# Reading a nanobody interface on a bacterial thioredoxin domain

An arginine on a helix of the target offered the starting binder its salt bridge, in a site otherwise lined with hydrophobic and small polar side chains, a lysine and an exposed stretch of backbone. The target was a bacterial thioredoxin domain-containing protein, and the binder was a 121-residue nanobody. Nothing was measured at the bench: every structure and outcome here came from a computational prediction.

Target sequence: MDNLIQLITPDNFSEEVIYEKKPVLLFCMPQDDDFSSQIKSITDIARHYGTELKVGYLEEDSIEIFKKRLGFSGTPTYLFFLEGKEINRLLGLTDHTRLEKFVFEIMEQAAGESAETS

Starting nanobody: DVQLQESGGGSVQAGGSLTLSCTASGLRVLVSLIGWYRQAPGKERELIATIIADGITDYKDSVQGRFIITRDNTGDNTKSTVTLQMNRLKPEDTAVYYCNTEDLITGKETWGQGTRVTVSS

The two are predicted to dock like this:
């Protein structure tokens, strides 16, 4: 049984993100006072898109590894991947509406790009 | 594993008040969503109120302004006590009320056994 949000570690990153054919939304932040509201928004998005979107939480203990590997310096950070390549990112705390718009616009963009290249 | 202890409930006349309580243990508090559902006779179970760790709430329109959900994450990142203060009760609030917890990362839910509330006219 798969989790609604998948834990992403340095060891499973290639399998879960790079080789994933579905769009992938990654979320990175420490579990501080703002975490509960951010995770609630992420969870709602994961449920809305269902099997069309993979959602991953970057392992907290590996944040510094991911900052180096993925090229970001602050948290929270949201990264959007298509076919193993990052196509956009959202930096900093967000509310549900802003995150929803970020994901919607990219899912629309991804659909347009896929249609053009096929 | 998450364990739930529900209390409260009973019978009241229309216009009365009741308080339901749910003590949850074995939680990951920061990623837990706790809420109340109800199931009236012959109807589907419906979500009526939720609360996350930092106190942000959401209510079904039919209970907004009458029901108040609160949460206390006292002294332990694995336990919460959630209360539902139900005011100005109506006969249509008659139902079995269930406490529910959800881990927002896994999506795993745990349900209480249910508490009967009867509101007579």
């Amino acid at each position: 049984m798969d989790n609604l949000i998948q834990l992403i570690t340095p060891d499973n990153f290639s399998e879960e993100v790079i080789y994933e054919k579905k769009p992938v939304l990654l979320f990175c932040m420490p579990q501080d006072d703002d975490f509960s509201s951010q995770i609630k928004s992420i969870t709602d998005i994961a449920r809305h898109y269902g099997t069309e979107l993979k959602v991953g939480y970057l392992e907290e203990d590996s944040i510094e590894i991911f900052k180096k590997r993925l090229g970001f310096s602050g948290t929270p950070t949201y990264l959007f991947f298509l076919e193993g390549k990052e196509i956009n990112r959202l930096l900093g705390l967000t509310d549900h509406t802003r995150l929803e718009k970020f994901v919607f616009e990219i899912m629309e963009q991804a659909a347009g790009e896929s249609a053009e290249t096929s | 594993d998450v364990q739930l202890q529900e209390s409260g409930g009973g019978s009241v006349q229309a216009g009365g008040s009741l308080t339901l309580s749910c003590t949850a243990s074995g939680l990951r508090v920061l990623v837990s969503l706790i809420g109340w559902y109800r199931q009236a006779p012959g109807k589907e179970r419906e979500l009526i109120a939720t609360i996350i760790a930092d106190g942000i709430t959401d209510y079904k329109d039919s209970v907004q302004g009458r029901f108040i959900i609160t949460r206390d994450n006292t002294g332990d990142n694995t336990k919460s006590t959630v209360t539902l203060q139900m005011n100005r009760l109506k006969p249509e609030d008659t139902a079995v009320y269930y406490c529910n917890t959800e881990d927002l990362i896994t999506g795993k839910e745990t349900w209480g056994q249910g508490t009967r509330v009867t509101v007579s006219s």

Residues are numbered sequentially along each chain, not by an antibody scheme. Every swap was made in the binder, on the best design so far, called the reference. The starting design, which engaged the target through all three of its binding loops (CDR1, CDR2 and CDR3), was the first reference.

## 1. Ile105Ser

The binder with Ile105Ser was predicted to underperform the reference by a wide margin. In CDR3, Ile105 had packed against target Ile39 while its backbone hydrogen-bonded to that of target Leu4 and Ile5. The mutant could not be placed reliably. Serine has the same backbone groups, so the loss of hydrophobic bulk was the likely cause.

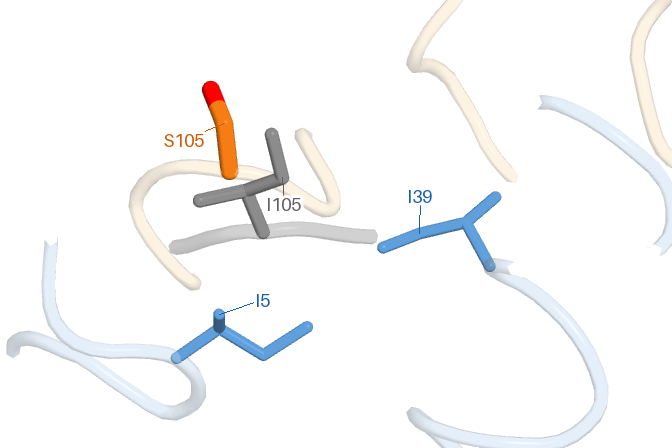
Ile105Ser near target Ile5 and Ile39, with the old side chain gray, the new one orange and target residues blue. Each close-up shows one of several predicted models, with close polar atoms joined by dashes; only those that persist from model to model count as bonds in the text.

## 2. Glu102Asn

For Glu102Asn, predicted binding was sharply down. Glu102 in CDR3 had formed the salt bridge with target Arg47. Asparagine is neutral and shorter, giving up both charge and reach, which may explain why no dependable binding geometry emerged.

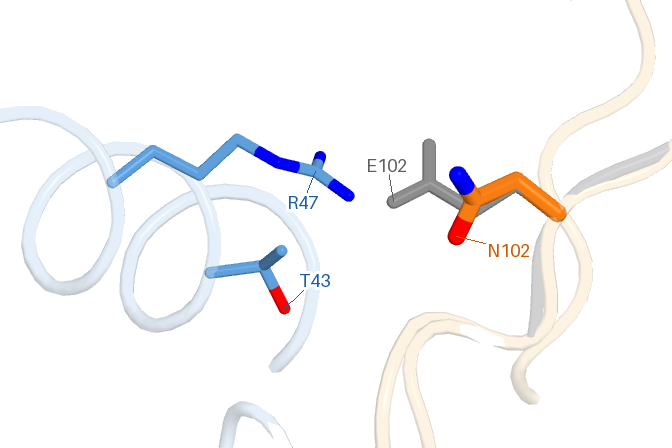
Glu102Asn laid onto the earlier design's pose, near target Thr43 and Arg47.

## 3. Ile52Leu and Asp54Ser

With Ile52Leu and Asp54Ser in place, modelled binding was much weaker than for the reference. In CDR2, Ile52 had rested against target Ser36, Ser37 and Lys40, and Asp54 had hydrogen-bonded to Ser36. One swap moved a side-chain branch and the other removed a charged hydrogen-bond acceptor. The mutant's placement was uncertain, and their effects could not be separated.

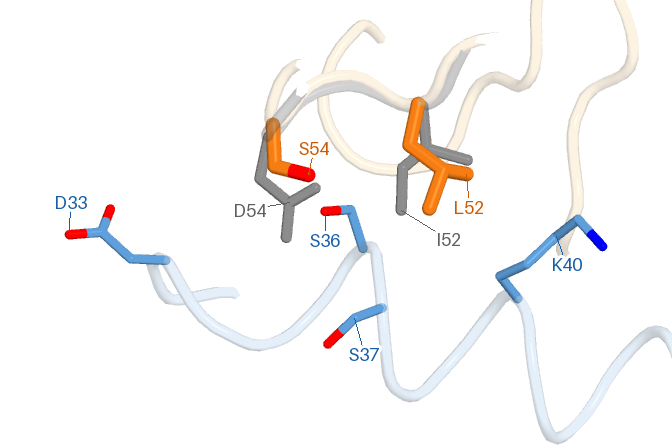
Ile52Leu and Asp54Ser laid onto the earlier design's pose, near target Asp33, Ser36, Ser37 and Lys40.

## 4. Asp54Ala and Leu104Phe

Asp54Ala with Leu104Phe yielded a binder expected to grip far less firmly than the reference. Leu104 in CDR3 had nestled against target Ile39, Lys40 and Thr43, with a backbone hydrogen bond to Thr43. A rigid ring might have crowded that spot, while alanine could not keep Asp54's side-chain bond to target Ser36. Either could have left the complex as ill-defined as it was.

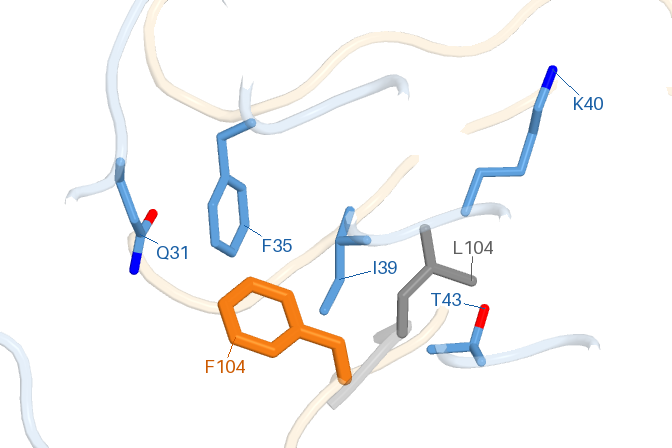
Leu104Phe among target Gln31, Phe35, Ile39, Lys40 and Thr43.

## 5. Asp54Ser and Thr106Tyr

Relative to the reference, Asp54Ser and Thr106Tyr made a far poorer predicted binder. Thr106 in CDR3 had leaned on target Asn3, and tyrosine put a large ring in its place. No trustworthy complex resulted. Asp54Ser had now appeared with different partners and the same outcome, which raised suspicion without isolating it.

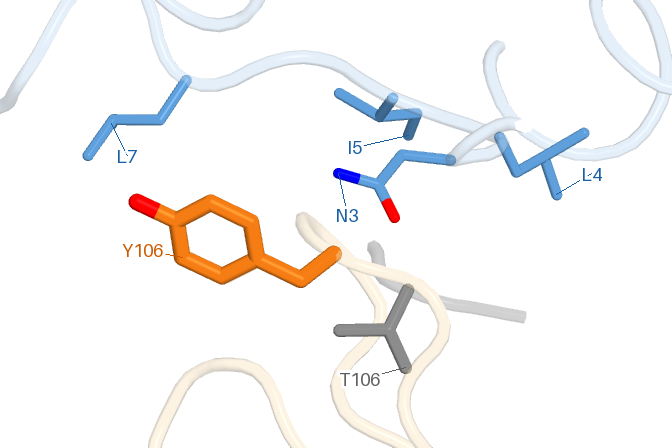
Thr106Tyr near target Asn3, Leu4, Ile5 and Leu7.

## 6. Leu104Tyr

As far as predicted binding went, Leu104Tyr was highly detrimental. This lone swap replaced the leucine lying against target Ile39, Lys40 and Thr43, and the mutant found no convincing fit. That face of the helix apparently suited a compact aliphatic group better than a long, flat ring with a hydroxyl.

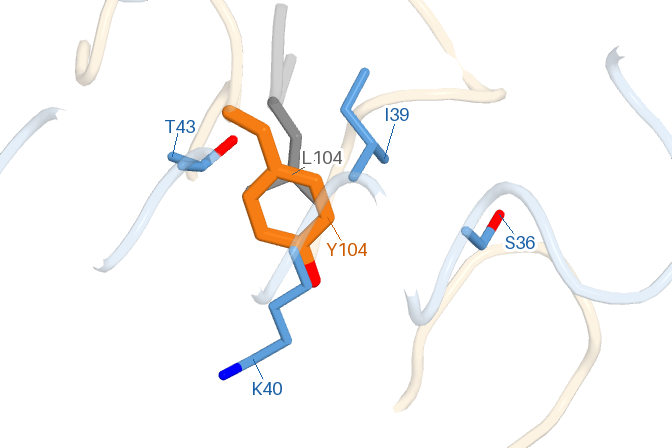
Leu104Tyr beside target Ser36, Ile39, Lys40 and Thr43.

## 7. Leu104Ser and Thr106Ser

The binder with Leu104Ser and Thr106Ser fell far short of the reference in predicted binding, and its position was unresolved. Serine at 104 offered little to cover target Ile39 or the hydrocarbon stem of Lys40, while at 106 it removed a methyl group beside target Asn3. The first was the larger chemical change, though both may have mattered.

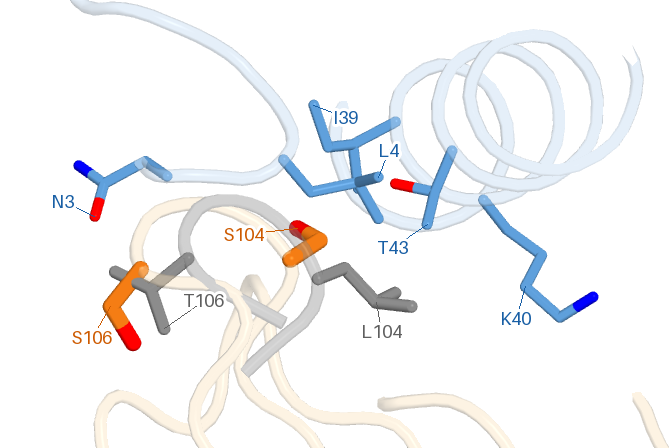
Leu104Ser and Thr106Ser laid onto the earlier design's pose, near target Asn3, Leu4, Ile39, Lys40 and Thr43.

## 8. Ile52Leu and Ile56Lys

For Ile52Leu with Ile56Lys, predicted binding was up, and this mutant became the reference. Leu52 kept the packing on target Ser36 and Lys40 but lost that on Ser37. Lys56, also in CDR2, only grazed Ser37, as isoleucine had.

The gains lay elsewhere: binder Asp54 hydrogen-bonded to target Ser37, and the backbones of binder Leu30 and Gly107 bonded to target Ser36 and Arg47, respectively. The loops may have settled differently, but neither swap could be credited alone. Leucine was evidently acceptable at 52, casting more suspicion on Asp54Ser in mutant 3.

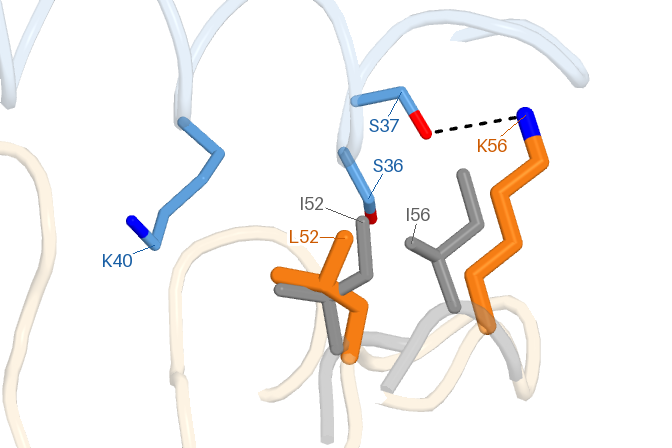
Ile52Leu and Ile56Lys near target Ser36, Ser37 and Lys40.

## 9. Leu30Asp and Thr106Asn

With Leu30Asp and Thr106Asn, expected binding was far weaker than for the reference. Leu30 in CDR1 had bonded through its backbone to target Ser36, and Thr106 had contacted target Asn3 and paired backbones with Leu4. Such backbone bonds can survive a swap in principle, but the mutant had no reliable placement. A charge near target Phe35 may have been costly.

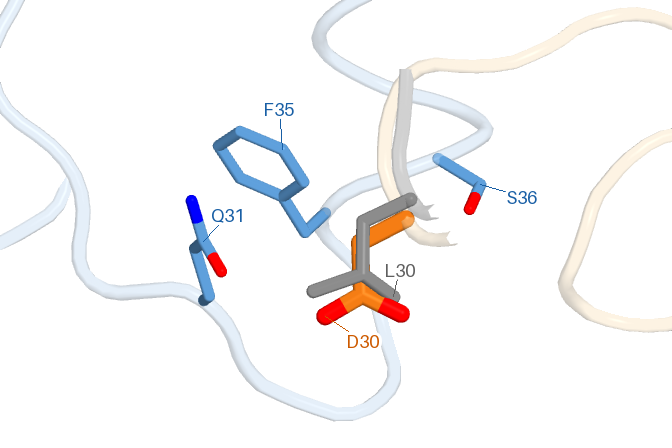
Leu30Asp near target Gln31, Phe35 and Ser36.

## 10. Ile105Tyr

Ile105Tyr yielded a binder predicted to grip more firmly than the reference, which it replaced. Tyrosine preserved the backbone bonds to target Leu4 and Ile5 and the packing on Ile5 and Ile39, and it also reached Tyr57 on a target strand. Binder Val31 gained contact with target Ile39. Fuller hydrophobic packing seemingly outweighed the loss of backbone bonds from binder Thr106 to target Leu4 and from binder Gly107 to target Arg47.

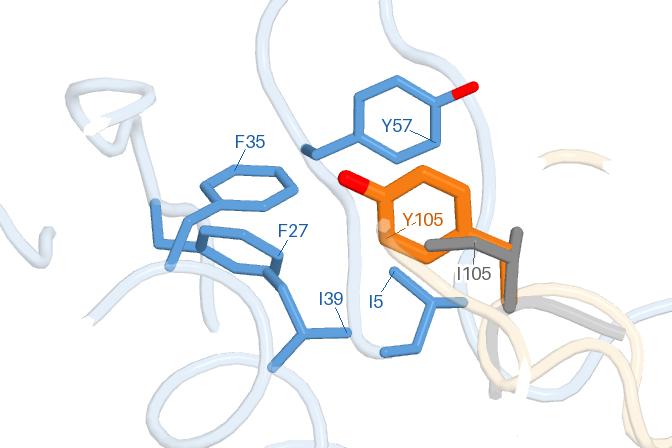
Ile105Tyr among target Ile5, Phe27, Phe35, Ile39 and Tyr57.

## 11. Leu30Phe and Tyr105Val

Relative to the reference, Leu30Phe and Tyr105Val made a much poorer binder in the prediction. Both positions kept their backbone hydrogen bonds, but Phe30 lost leucine's packing on target Phe35, and Val105 held target Ile5 without reaching Ile39 or Tyr57. Binder Val31 also parted from target Ile39. Whichever swap mattered more, backbone bonds did not appear to make up for thinner packing.

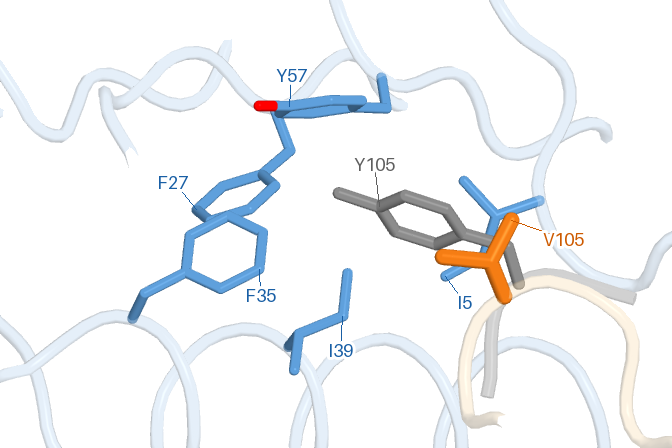
Tyr105Val among target Ile5, Phe27, Phe35, Ile39 and Tyr57.

## 12. Tyr105Ala

For modelled binding, Tyr105Ala was severely detrimental, leaving no credible complex. A methyl group could hardly span target Ile5, Ile39 and Tyr57 as the ring had. Together with the earlier serine, this suggested that the pocket needed filling and that small size was a problem even without polarity.

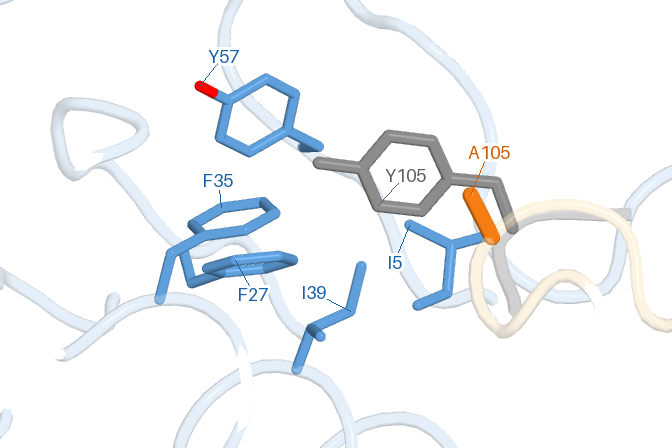
Tyr105Ala among target Ile5, Phe27, Phe35, Ile39 and Tyr57.

## 13. Glu102Asp and Leu104Ala

The binder with Glu102Asp and Leu104Ala was computed to trail the reference badly, and its orientation was uncertain. Aspartate kept the charge but had less reach toward target Arg47, while alanine removed most of the side chain that had covered target Ile39, Lys40 and Thr43. With both shortened together, whether aspartate alone could sustain the salt bridge stayed open.

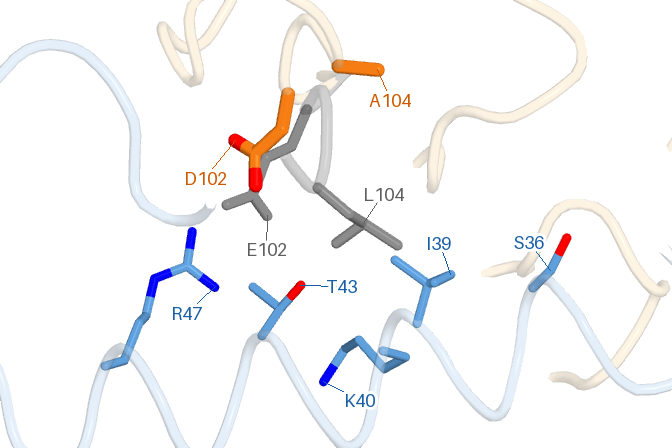
Leu104Ala and Glu102Asp laid onto the earlier design's pose, near target Ser36, Ile39, Lys40, Thr43 and Arg47.

## 14. Leu33Lys and Thr106Ala

For Leu33Lys with Thr106Ala, expected binding was steeply down. Leu33 in CDR1 had packed against target Lys40, so a lysine there could have brought like charges together. Alanine also trimmed the side chain that had met target Asn3. Repulsion was a plausible but untested reason why the mutant had no clear placement.

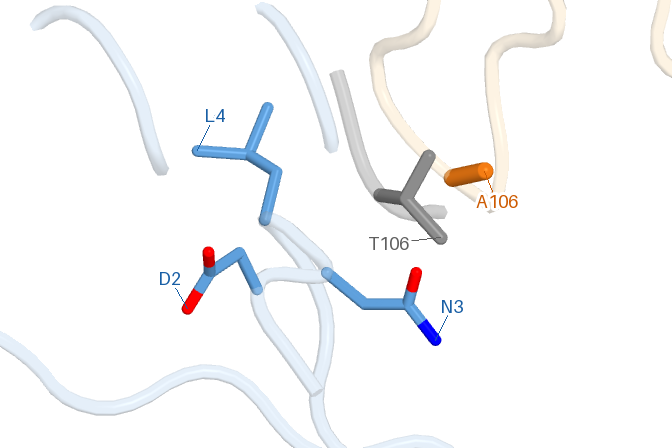
Thr106Ala near target Asp2, Asn3 and Leu4.

## 15. Val31Met and Thr106Trp

With Val31Met and Thr106Trp in place, predicted binding was much weaker than for the reference. Val31 in CDR1 had sat against target Phe35 and Ile39, and Thr106 against target Asn3. Methionine is longer and more flexible than valine, and tryptophan far bulkier than threonine. Either might have spoiled the fit, which could not be modelled with confidence.

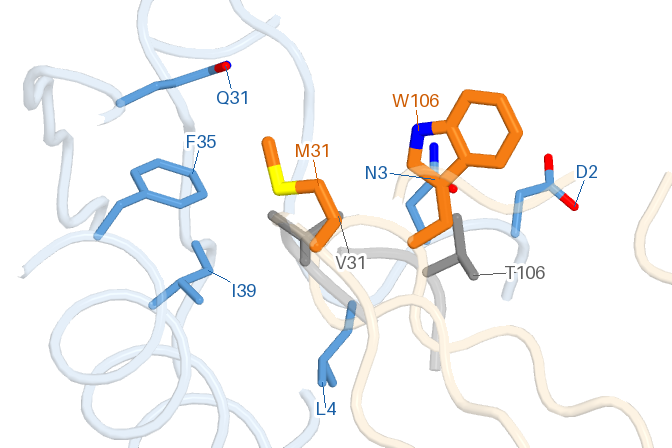
Thr106Trp and Val31Met near target Asp2, Asn3, Leu4, Gln31, Phe35 and Ile39.

## 16. Val31Asn

Val31Asn yielded a binder expected to hold the target far less firmly than the reference, with no dependable arrangement. Valine's neighbours, target Phe35 and Ile39, have no side-chain groups to satisfy an amide. Asparagine would probably have had to shed water there for little return.

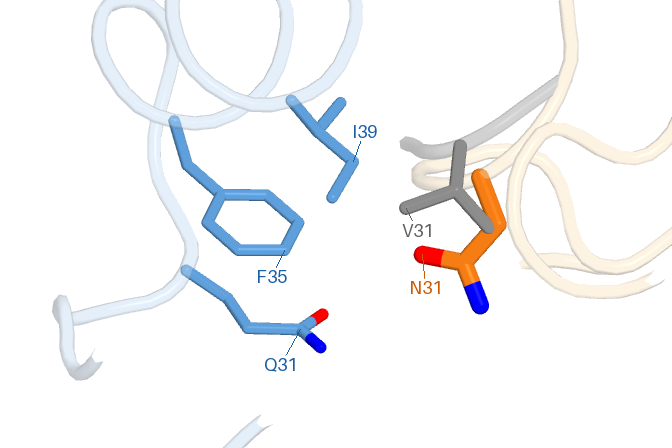
Val31Asn beside target Gln31, Phe35 and Ile39.

## 17. Thr106Val and Gly107Ser

Relative to the reference, Thr106Val and Gly107Ser made a far poorer predicted binder. Val106 merely brushed target Asp2, Asn3 and Leu4, giving up threonine's packing on Asn3. Yet Ser107 packed on target Leu4 and hydrogen-bonded to Arg47, both of which glycine had only skimmed. These contacts did not explain so large a drop.

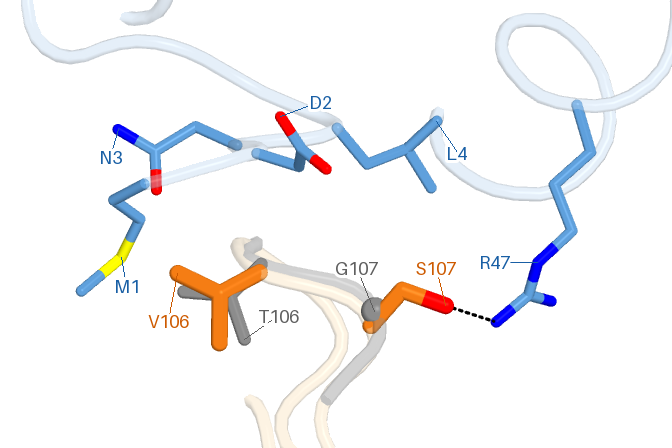
Thr106Val and Gly107Ser near target Met1, Asp2, Asn3, Leu4 and Arg47.

## 18. Asp54Asn and Thr106Met

In terms of computed binding, Asp54Asn with Thr106Met was very detrimental, and the complex was poorly defined. Asp54 had packed on target Ser36 and hydrogen-bonded to Ser37, including its backbone. Asparagine keeps the shape but turns an acceptor oxygen into a donor group, which may have disrupted that arrangement. Methionine beside target Asn3 could also have contributed.

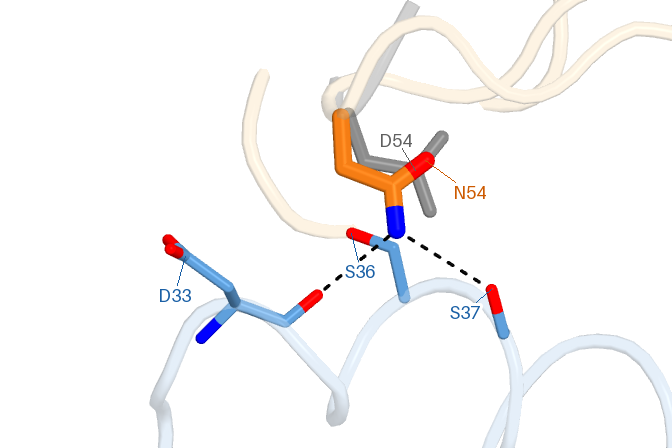
Asp54Asn near target Asp33, Ser36 and Ser37.

## 19. Val31Ile and Tyr105Phe

The binder with Val31Ile and Tyr105Phe was predicted to outbind the reference, and both swaps were kept. Ile31 still packed on target Phe35 and Ile39. Phe105 retained tyrosine's backbone bonds and its contacts with target Ile5, Ile39 and Tyr57, so the hydroxyl appeared dispensable. Binder Thr106 lost its packing on target Asn3. No new contact explained the gain, though both swaps made the cluster more hydrophobic.

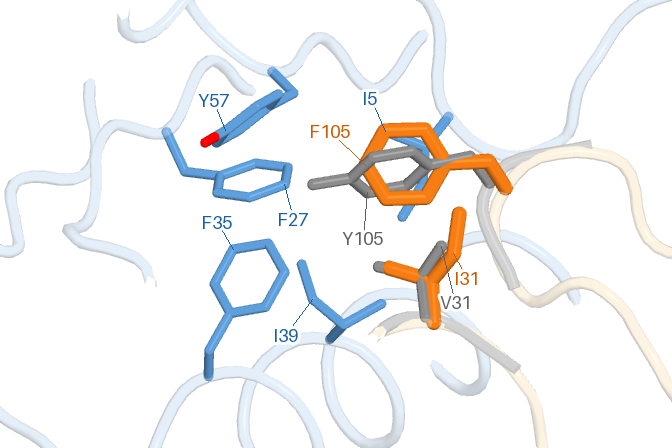
Tyr105Phe and Val31Ile among target Ile5, Phe27, Phe35, Ile39 and Tyr57.

## What this target wants from a binder

Mutant 19 was the best design overall, carrying Val31Ile, Ile52Leu, Ile56Lys and Ile105Phe relative to the start. Its predicted binding was far better than the starting nanobody's, and its interface was modelled with confidence.

Final nanobody: DVQLQESGGGSVQAGGSLTLSCTASGLRVLISLIGWYRQAPGKERELIATILADGKTDYKDSVQGRFIITRDNTGDNTKSTVTLQMNRLKPEDTAVYYCNTEDLFTGKETWGQGTRVTVSS

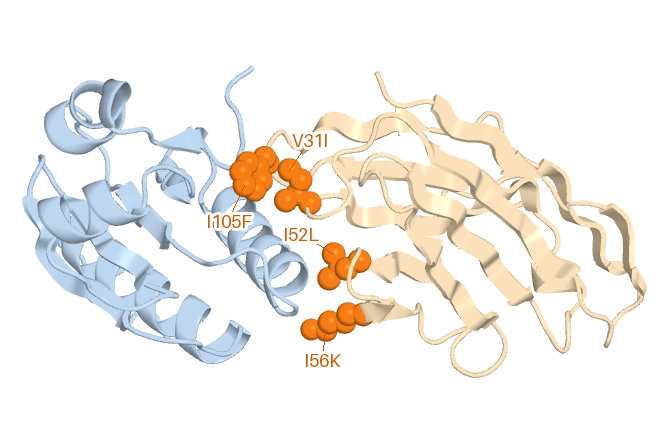
The whole final complex, with the target pale blue, the binder pale orange and side chains that differ from the start as orange spheres.

The predictions favored a hydrophobic cluster around target Ile39. Binder position 105 did best with an aromatic ring reaching target Ile5 and Tyr57 while its backbone paired with Leu4 and Ile5. Position 104 suited leucine against the target helix, and position 31 suited valine or isoleucine against target Phe35 and Ile39.

Around that cluster, the predictions favored Glu102 opposite target Arg47, Asp54 beside target Ser36 and Ser37, Leu30 by target Phe35, and aliphatic side chains at 33 and 52 against target Lys40. The evidence for 30, 33, 52 and 54 came only from paired swaps. So did that for Thr106, whose every replacement accompanied a large drop even though its contact with target Asn3 was absent from the final design.

The clearest changes to avoid were a small side chain at 105, tyrosine at 104, asparagine at 31 and the shorter, uncharged asparagine at 102, each of which sharply lowered predicted binding on its own.